Shaping a minibinder against a putative acyltransferase

The starting design is a 64-residue minibinder that rests three helices against a putative acyltransferase from Bacilli, covering several strands and the loops beside them. All structures and binding effects here are computed rather than measured, so they may be mistaken.

Target sequence: MEDYLERGQVFALFDQDGTAELIGVYVLLKTRPGTMELVNLAIREEFRRKGYGKRLIKDALTRSKQAGIRTLEVGTANSSLGPLELYLKCGFRMTHLDLDFFRRHYPEPIFENEVECRDMVRLKHDL

Starting binder sequence: MSEKRKKLEKFVKALIEIAKDEKAEENIIELIKENPIQFGKYGFSKEELIEAAKEIIEKRKKKR

A model of the two together, with the target as the first chain:
């Protein structure tokens, strides 16, 4: 039996001014027929708030559509308000909460800006 | 090796493989340090991710 589902592909954006500095990465993971998840969208601290997050998300949307994917899903922490705003601005819609996701999967509480990172906010974008 | 550890190693290997030189490899380690929540979604601590990345980078150096 052949496994036709790749677990994930890593995509990176590099600065092209001649130093080839890494700006950020994201991962696309096939979860089921016609659906991918955008995971691990991460941007180097020095490149944040410069529009690269939106650029990477749009790249992921385009790549998924070109691959015949009908739905791109994403999860972000309840404490990560910047990413949530960014996904909404890129046309993702909130679908549900996976309550206590971080408490179930991590041994210690995590805090971001004095807010416990506790729940996974799930969103989707139809392509 | 546990299934969790296998997933950690596969994921970190895929990250490091996008790097074309040692500077880019170091930048990936810094990316992990700077984004603990984003990388932590898979149940891996920052320390686990960084340790695995360093092991893979060391193996790549020996092949050069």
């Amino acid at each position: 039996m052949e496994d036709y589902l790749e677990r994930g592909q890593v995509f990176a954006l590099f600065d092209q001014d001649g130093t080839a500095e890494l700006i950020g990465v994201y991962v696309l993971l096939k979860t089921r027929p016609g659906t991918m998840e955008l995971v691990n969208l991460a941007i180097r601290e020095e490149f944040r708030r410069k529009g690269y997050g939106k650029r990477l998300i749009k790249d992921a949307l385009t790549r998924s559509k070109q691959a015949g994917i009908r739905t791109l899903e994403v999860g972000t922490a309840n404490s990560s308000l910047g990413p949530l705003e960014l996904y909404l601005k890129c046309g993702f819609r909130m679908t549900h909460l996976d309550l206590d996701f971080f408490r179930r999967h991590y041994p210690e509480p995590i805090f971001e800006n004095e807010v416990e990172c506790r729940d996974m906010v799930r969103l989707k974008h139809d392509l | 090796m546990s299934e969790k550890r296998k997933k950690l190693e596969k994921f970190v290997k895929a990250l490091i493989e996008i790097a074309k030189d040692e500077k880019a490899e170091e930048n990936i380690i810094e990316l992990i340090k700077e984004n603990p929540i984003q990388f932590g979604k898979y149940g891996f601590s920052k320390e686990e991710l960084i340790e695995a990345a360093k092991e893979i980078i060391e193996k790549r150096k020996k092949k050069r």

The binder's first helix lays Leu15 and Ile18 against target Val10. On its second helix, Leu31 nestles among target Leu22, Val25, Ala42, Ile43 and Arg44, and its third helix reaches target Asn40 and Tyr106. Each candidate is made from, and compared with, the best design so far, called the reference. Mutations always belong to the binder, and target residues are marked as such.

What does Asn35Trp/Tyr42Leu do? Loop residue Asn35 hydrogen-bonds to target Arg48 and the backbone of target Ile43, while Tyr42, on the third helix, touches target Val39.

Prediction: The candidate underperforms badly in silico, and no reliable bound arrangement emerges. A bulky tryptophan probably cannot reproduce asparagine's close polar fit, though the leucine may share the blame.

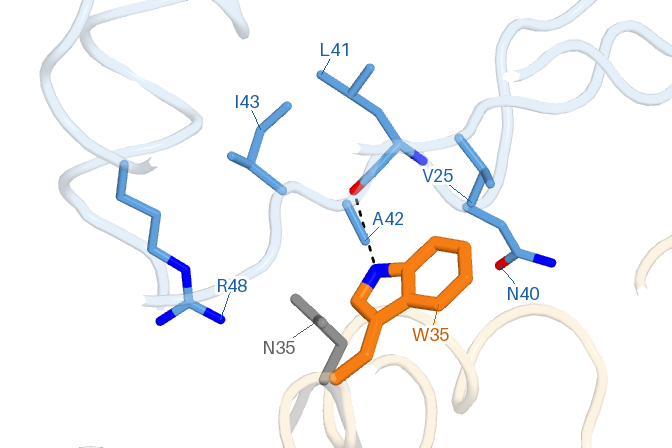
Asn35Trp near target Ala42, Ile43 and Arg48, with the old side chain gray, the new one orange and target residues blue. Throughout, dashed lines are the polar contacts of just the one model drawn; the discussion ignores those that don't recur across predictions.

How does Glu30Gln/Glu34Leu fare? On the second helix, Glu30 only grazes target Arg44, whereas Glu34 forms a salt bridge with it and hydrogen-bonds to the backbone of target Glu45.

Prediction: This pair is predicted to weaken binding greatly, leaving the binder's placement uncertain. Removing both negative charges beside a positive arginine is a plausible cause.

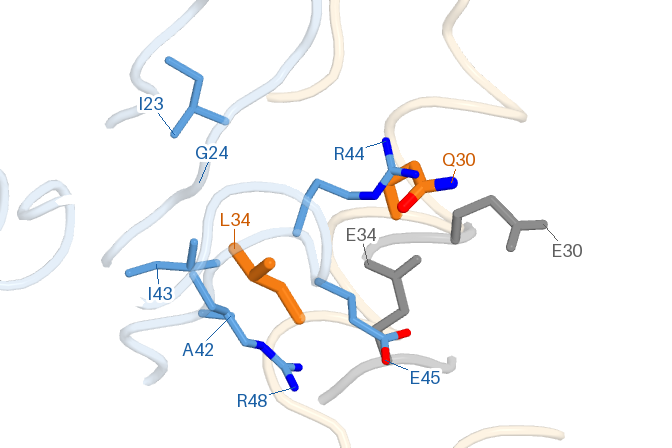
Glu30Gln/Glu34Leu laid onto the earlier design's pose, near target Arg44, Glu45 and Arg48.

What about Gly40Ala/Tyr42Gln, both on the third helix? Gly40 hydrogen-bonds through its backbone to target Tyr106, and Tyr42 leans on target Val39.

Prediction: The change is computed to be favorable, and this candidate becomes the reference. Ala40 keeps the backbone bond and adds packing against target Tyr106. Gln42 touches target Tyr4 and hydrogen-bonds to target Asn40, while binder Phe44 replaces Lys41 as a backbone partner of target Tyr106. Alanine also suits helices better than glycine does, so either mutation could explain the gain.

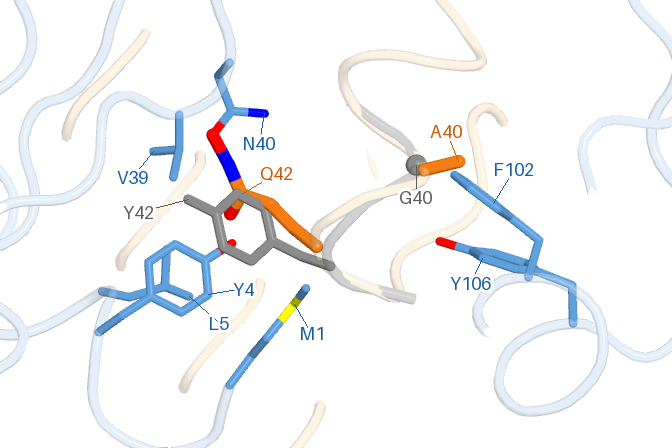
Gly40Ala/Tyr42Gln with target Tyr4, Val39, Asn40 and Tyr106.

What happens with Asn27Val/Asn35Ile? Asn27, on the second helix, hydrogen-bonds to target Glu21 and Arg44, and Asn35 to target Ile43 and Arg48.

Prediction: These mutations are expected to hurt severely, and the binder cannot be placed with confidence. Neither new side chain can form hydrogen bonds, which probably matters at such polar sites.

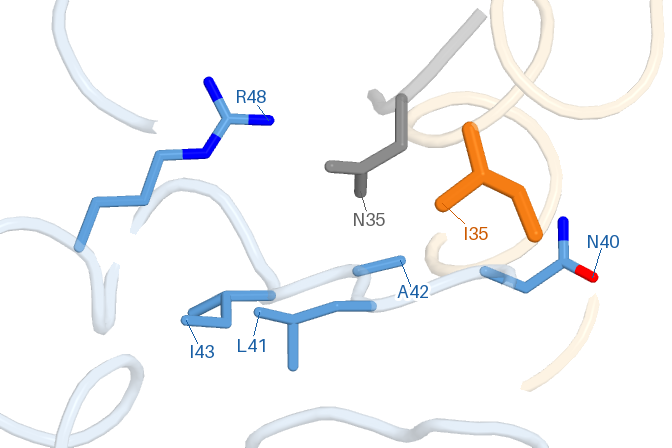
Asn35Ile laid onto the earlier design's pose, beside target Ala42, Ile43 and Arg48.

Where does Phe11Ala/Ile37Arg lead? Phe11, on the first helix, contacts target Leu5 and Asn40, while Ile37, on the third, lies against target Glu112 and Cys117.

Prediction: It underperforms the reference in silico. Arg37 keeps those neighbors and adds a salt bridge to target Glu112, but Ala11 has no lasting contact, and binder Gln38 loses its backbone bond to target Asn40. The new charge pair may be too little to repay the missing aromatic ring.

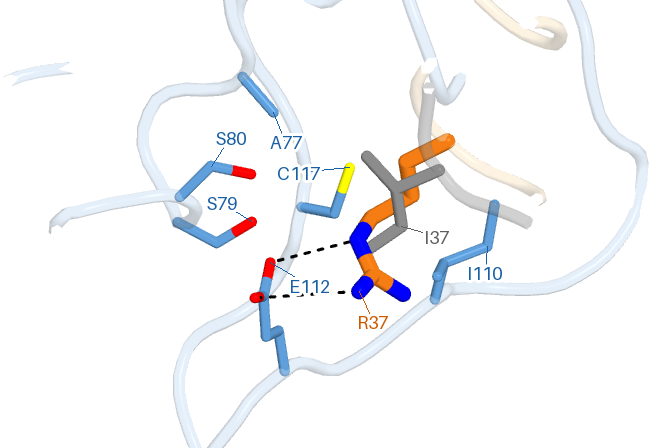
Ile37Arg among target Ile110, Glu112 and Cys117.

How does Asn27Gln/Gln38Glu compare? Asn27 bonds to target Glu21 and Arg44. Gln38, on the third helix, touches target Leu41 and bonds through its backbone to target Asn40.

Prediction: The pair is predicted to strengthen binding and is carried into the reference. Gln27 keeps target Glu21 and trades the arginine for a hydrogen bond to the backbone of target Leu22. Glu38 adds hydrogen bonds to target Asn40 and the backbone of target Leu41. This closer engagement of the strands likely outweighs binder Phe11 slipping off target Asn40.

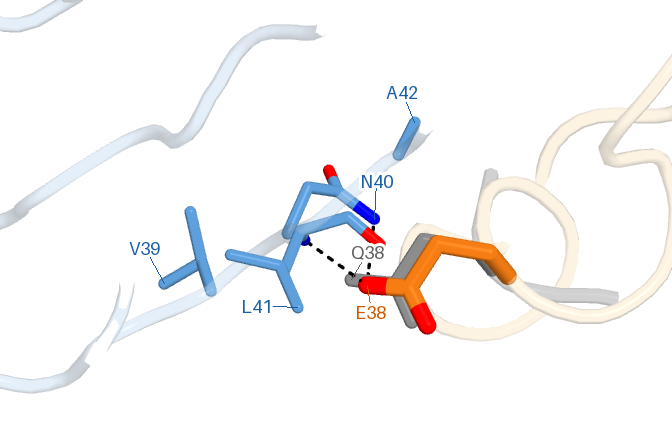
Gln38Glu beside target Asn40 and Leu41.

What follows from Lys20Pro/Glu34Gln? Loop residue Lys20 just brushes target Leu5, and Glu34 pairs with target Arg44 while sitting near the like charge of target Glu45.

Prediction: The result is computed to be unfavorable. Pro20 meets target Phe14, and Gln34 retains its hydrogen bonds but loses the salt bridge. That attraction may be worth more than relief from the neighboring negative charge.

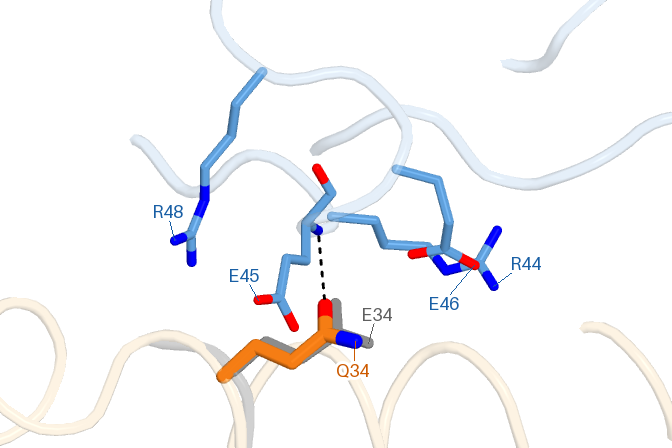
Glu34Gln with target Arg44, Glu45 and Arg48.

And Glu34Gln/Phe44Leu? Glu34 supplies the salt bridge to target Arg44, and loop residue Phe44 bonds through its backbone to target Tyr106.

Prediction: This combination underperforms by a wide margin in silico. The salt bridge disappears again, while Leu44 keeps the backbone bond. The contacts do not explain the steeper drop. Phe44 might support the binder's own fold, or Pro20 might soften the loss in the previous candidate.

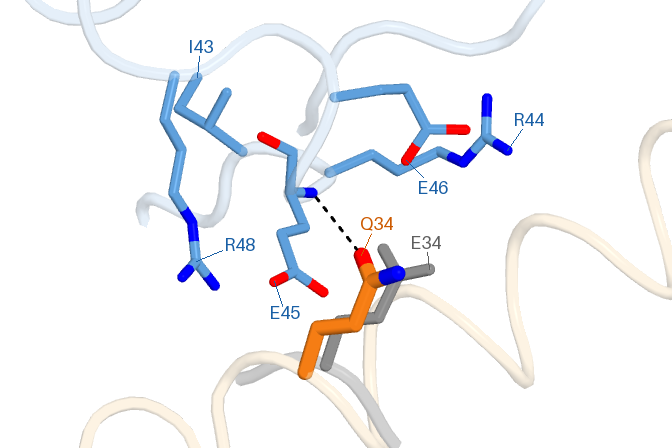
Glu34Gln near target Ile43, Arg44, Glu45 and Arg48.

What is the effect of Glu17His/Asn35Ile? The backbone of Glu17, on the first helix, bonds to target Arg7, while Asn35 links target Ile43 and Arg48.

Prediction: Binding is predicted to weaken sharply, with no dependable placement of the binder. Isoleucine at position 35 now fares poorly with a different partner mutation, which casts suspicion on the loss of asparagine.

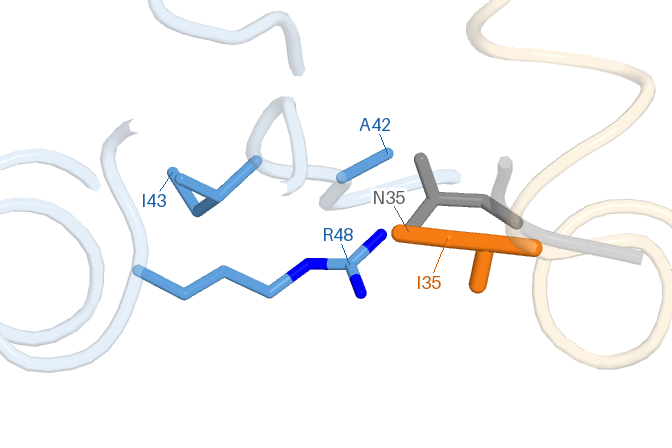
Asn35Ile next to target Ala42, Ile43 and Arg48.

How about Gln27Asp/Lys41Arg? Gln27 bonds to target Glu21 and Leu22. Lys41, on the third helix, bonds to the backbone of target Gly75 and touches target Phe102 and Met120.

Prediction: The swap is expected to hurt. Asp27 gains a salt bridge with target Arg44, and Arg41 another with target Glu37, but Arg41 also approaches the positive target Arg122. Target Glu21 loses its links to binder Lys23 and position 27. These costs may exceed the value of the new bridges.

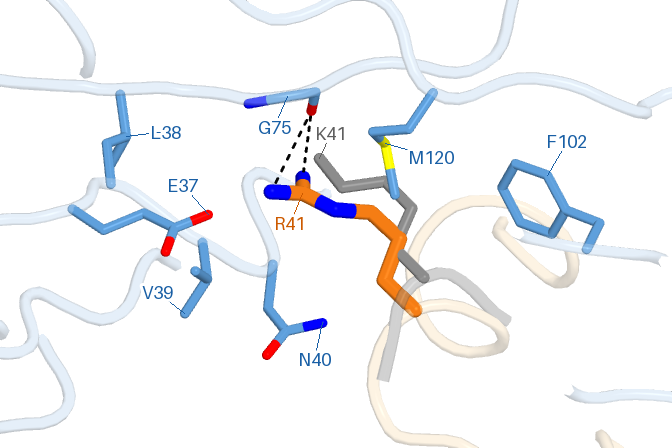
Lys41Arg among target Glu37, Gly75, Phe102 and Met120.

Does Ala19Glu/Ser45His make a difference? Both sit in loops, where Ala19 has no persistent target contact and Ser45 skims target Tyr106.

Prediction: It is computed to be strongly unfavorable. Glu19 and His45 scarcely reach target Phe14 and Tyr106, respectively, while binder Leu15, Gln27 and Leu31 each lose contacts. Altered loops may shift the helices, although the local contacts offer little explanation.

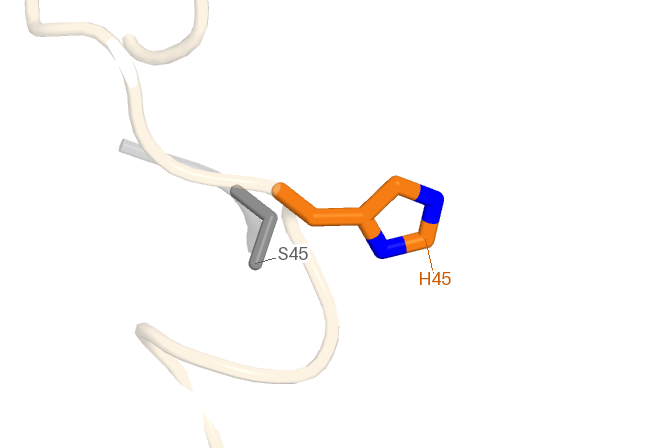
Ser45His, with no target residue close enough to be drawn.

What comes of Ile18Gln/Glu38Tyr? Ile18 covers target Arg7, Val10 and Ala12, and Glu38 hydrogen-bonds to target Asn40 and Leu41.

Prediction: In silico, the candidate underperforms heavily. Gln18 still reaches target Val10 and Ala12, but puts a polar group on a nonpolar patch. Tyr38 loses the hydrogen bonds and hardly meets target Asn40, suggesting that its ring fits poorly.

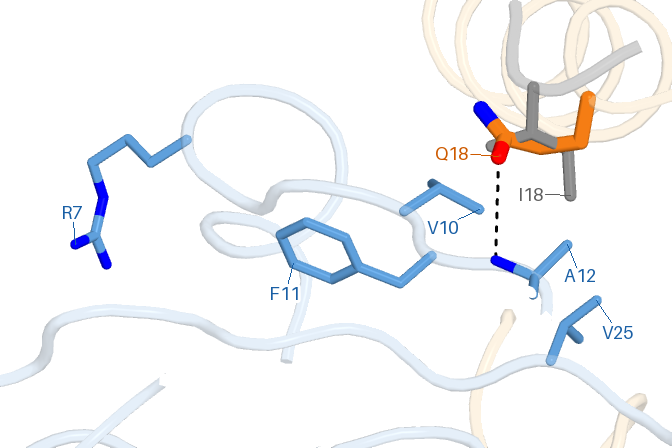
Ile18Gln against target Arg7, Val10 and Ala12.

What does Ile28Lys/Glu30Asp bring? On the second helix, Ile28 makes only glancing contact with target Leu22, as does Glu30 with target Arg44.

Prediction: The pair is expected to hurt a great deal, and no trustworthy complex results. Such light contacts do not account for this. Ile28 may help hold the binder together, and aspartate is generally less comfortable in a helix than glutamate.

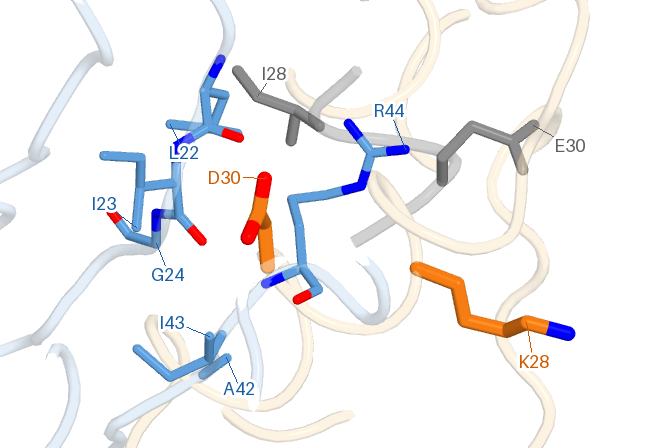
Ile28Lys/Glu30Asp laid onto the earlier design's pose, near target Leu22 and Arg44.

How does Glu34Lys/Lys41Arg play out? Glu34 pairs with target Arg44, while Lys41 contacts target Gly75, Phe102 and Met120.

Prediction: It is predicted to weaken binding substantially. Arg41 holds on to target Gly75 and Met120, but Lys34 is left with faint contacts, and binder Asn35 loses its bond to target Ile43. Repulsion between Lys34 and target Arg44 and Arg48 is a likely contributor.

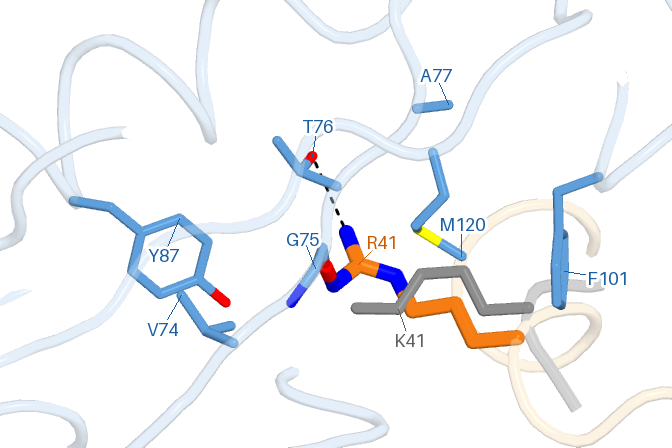
Lys41Arg with target Gly75, Phe101 and Met120.

What about Leu15Ile/Ile18Ala on the first helix? Both original residues rest on target Val10, and Ile18 also reaches target Arg7 and Ala12.

Prediction: This is computed to be unfavorable. Ile15 only grazes target Val10, and Ala18 touches that residue alone. The patch seems to need both sufficient bulk and a matching shape.

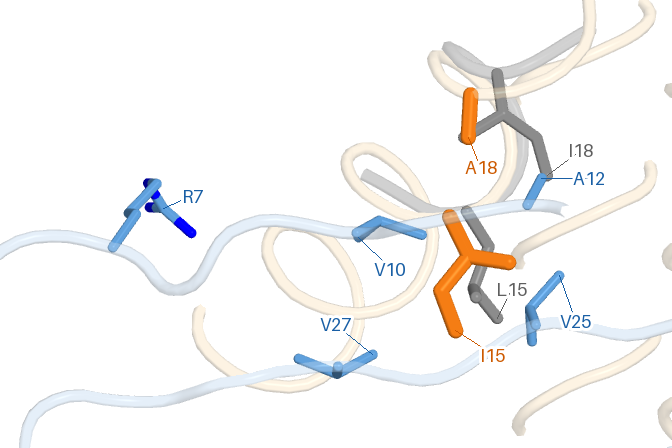
Leu15Ile/Ile18Ala facing target Arg7, Val10 and Ala12.

Where does Ile18Val/Glu38Gln land? Ile18 spans target Arg7, Val10 and Ala12, and the Glu38 side chain bonds to target Asn40 and Leu41.

Prediction: The reference outperforms it in silico. Val18 no longer reaches target Arg7, and returning position 38 to glutamine removes those side-chain bonds. Glutamate may be the better hydrogen-bond acceptor here, but the two effects cannot be separated.

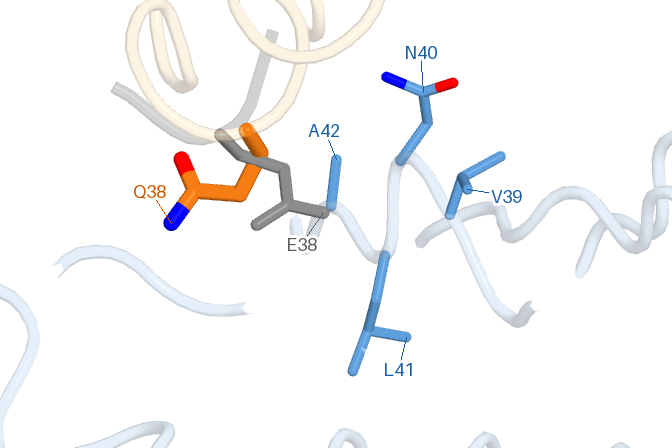
Glu38Gln alongside target Asn40 and Leu41.

What happens under Asn35Ile/Phe44Leu? Of these loop residues, Asn35 bonds to target Ile43 and Arg48, and Phe44 uses its backbone to bond to target Tyr106.

Prediction: The mutations are computed to be highly unfavorable, and the bound position is unresolved. This matches every other replacement of Asn35, although Phe44Leu may add a cost of its own.

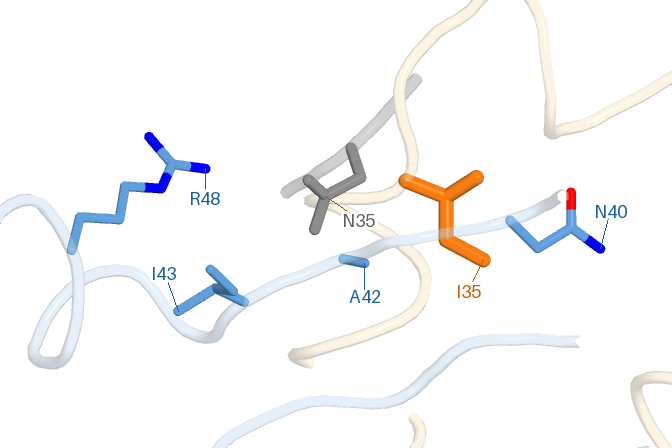
Asn35Ile near target Asn40, Ala42, Ile43 and Arg48.

How does Phe11Asn/Glu17Ser do? In the current reference, Phe11 lies against target Val27, and the backbone of Glu17 bonds to target Arg7.

Prediction: It is expected to hurt. Asn11 contacts target Tyr4 instead, and Ser17 has no stable partner. Reduced nonpolar packing and two weaker helix formers may loosen the first helix.

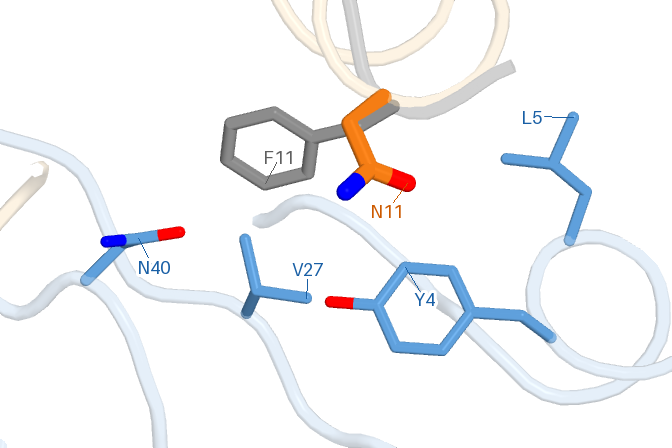
Phe11Asn among target Tyr4, Leu5, Val27 and Asn40.

The best design overall carries Asn27Gln/Gln38Glu/Gly40Ala/Tyr42Gln. It far outperforms the starting design in silico, and its interface is modelled with confidence.

Final binder sequence: MSEKRKKLEKFVKALIEIAKDEKAEEQIIELIKENPIEFAKQGFSKEELIEAAKEIIEKRKKKR

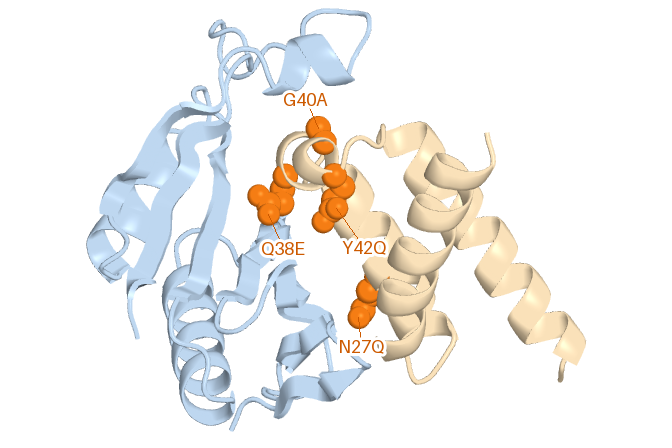
The whole final complex, with the target pale blue, the binder pale orange and side chains that differ from the start as orange spheres.

Because the mutations come in pairs, lessons about single positions remain inferences. The predictions favor substantial nonpolar side chains over the target's strands, with binder Phe11 on target Val27, and binder Leu15 and Ile18 around target Val10. Binder Leu31 and Phe39 also pack against the strands, though neither is varied.

Around that packing, they favor well-placed polar groups on the binder: glutamine at 27 for target Glu21 and Leu22, glutamate at 34 for target Arg44, and asparagine at 35 for target Ile43 and Arg48. On the third helix, they favor Glu38 and Gln42 around target Asn40, a small Ala40 against target Tyr106, and Lys41 reaching target Gly75.

The predictions argue against bulky nonpolar residues at binder position 35, a neutral or positive residue at 34, an aromatic ring at 38, and smaller or polar side chains at 11 and 18. They also counsel against trading existing contacts for a new salt bridge, or assuming that a residue with little target contact is free to change.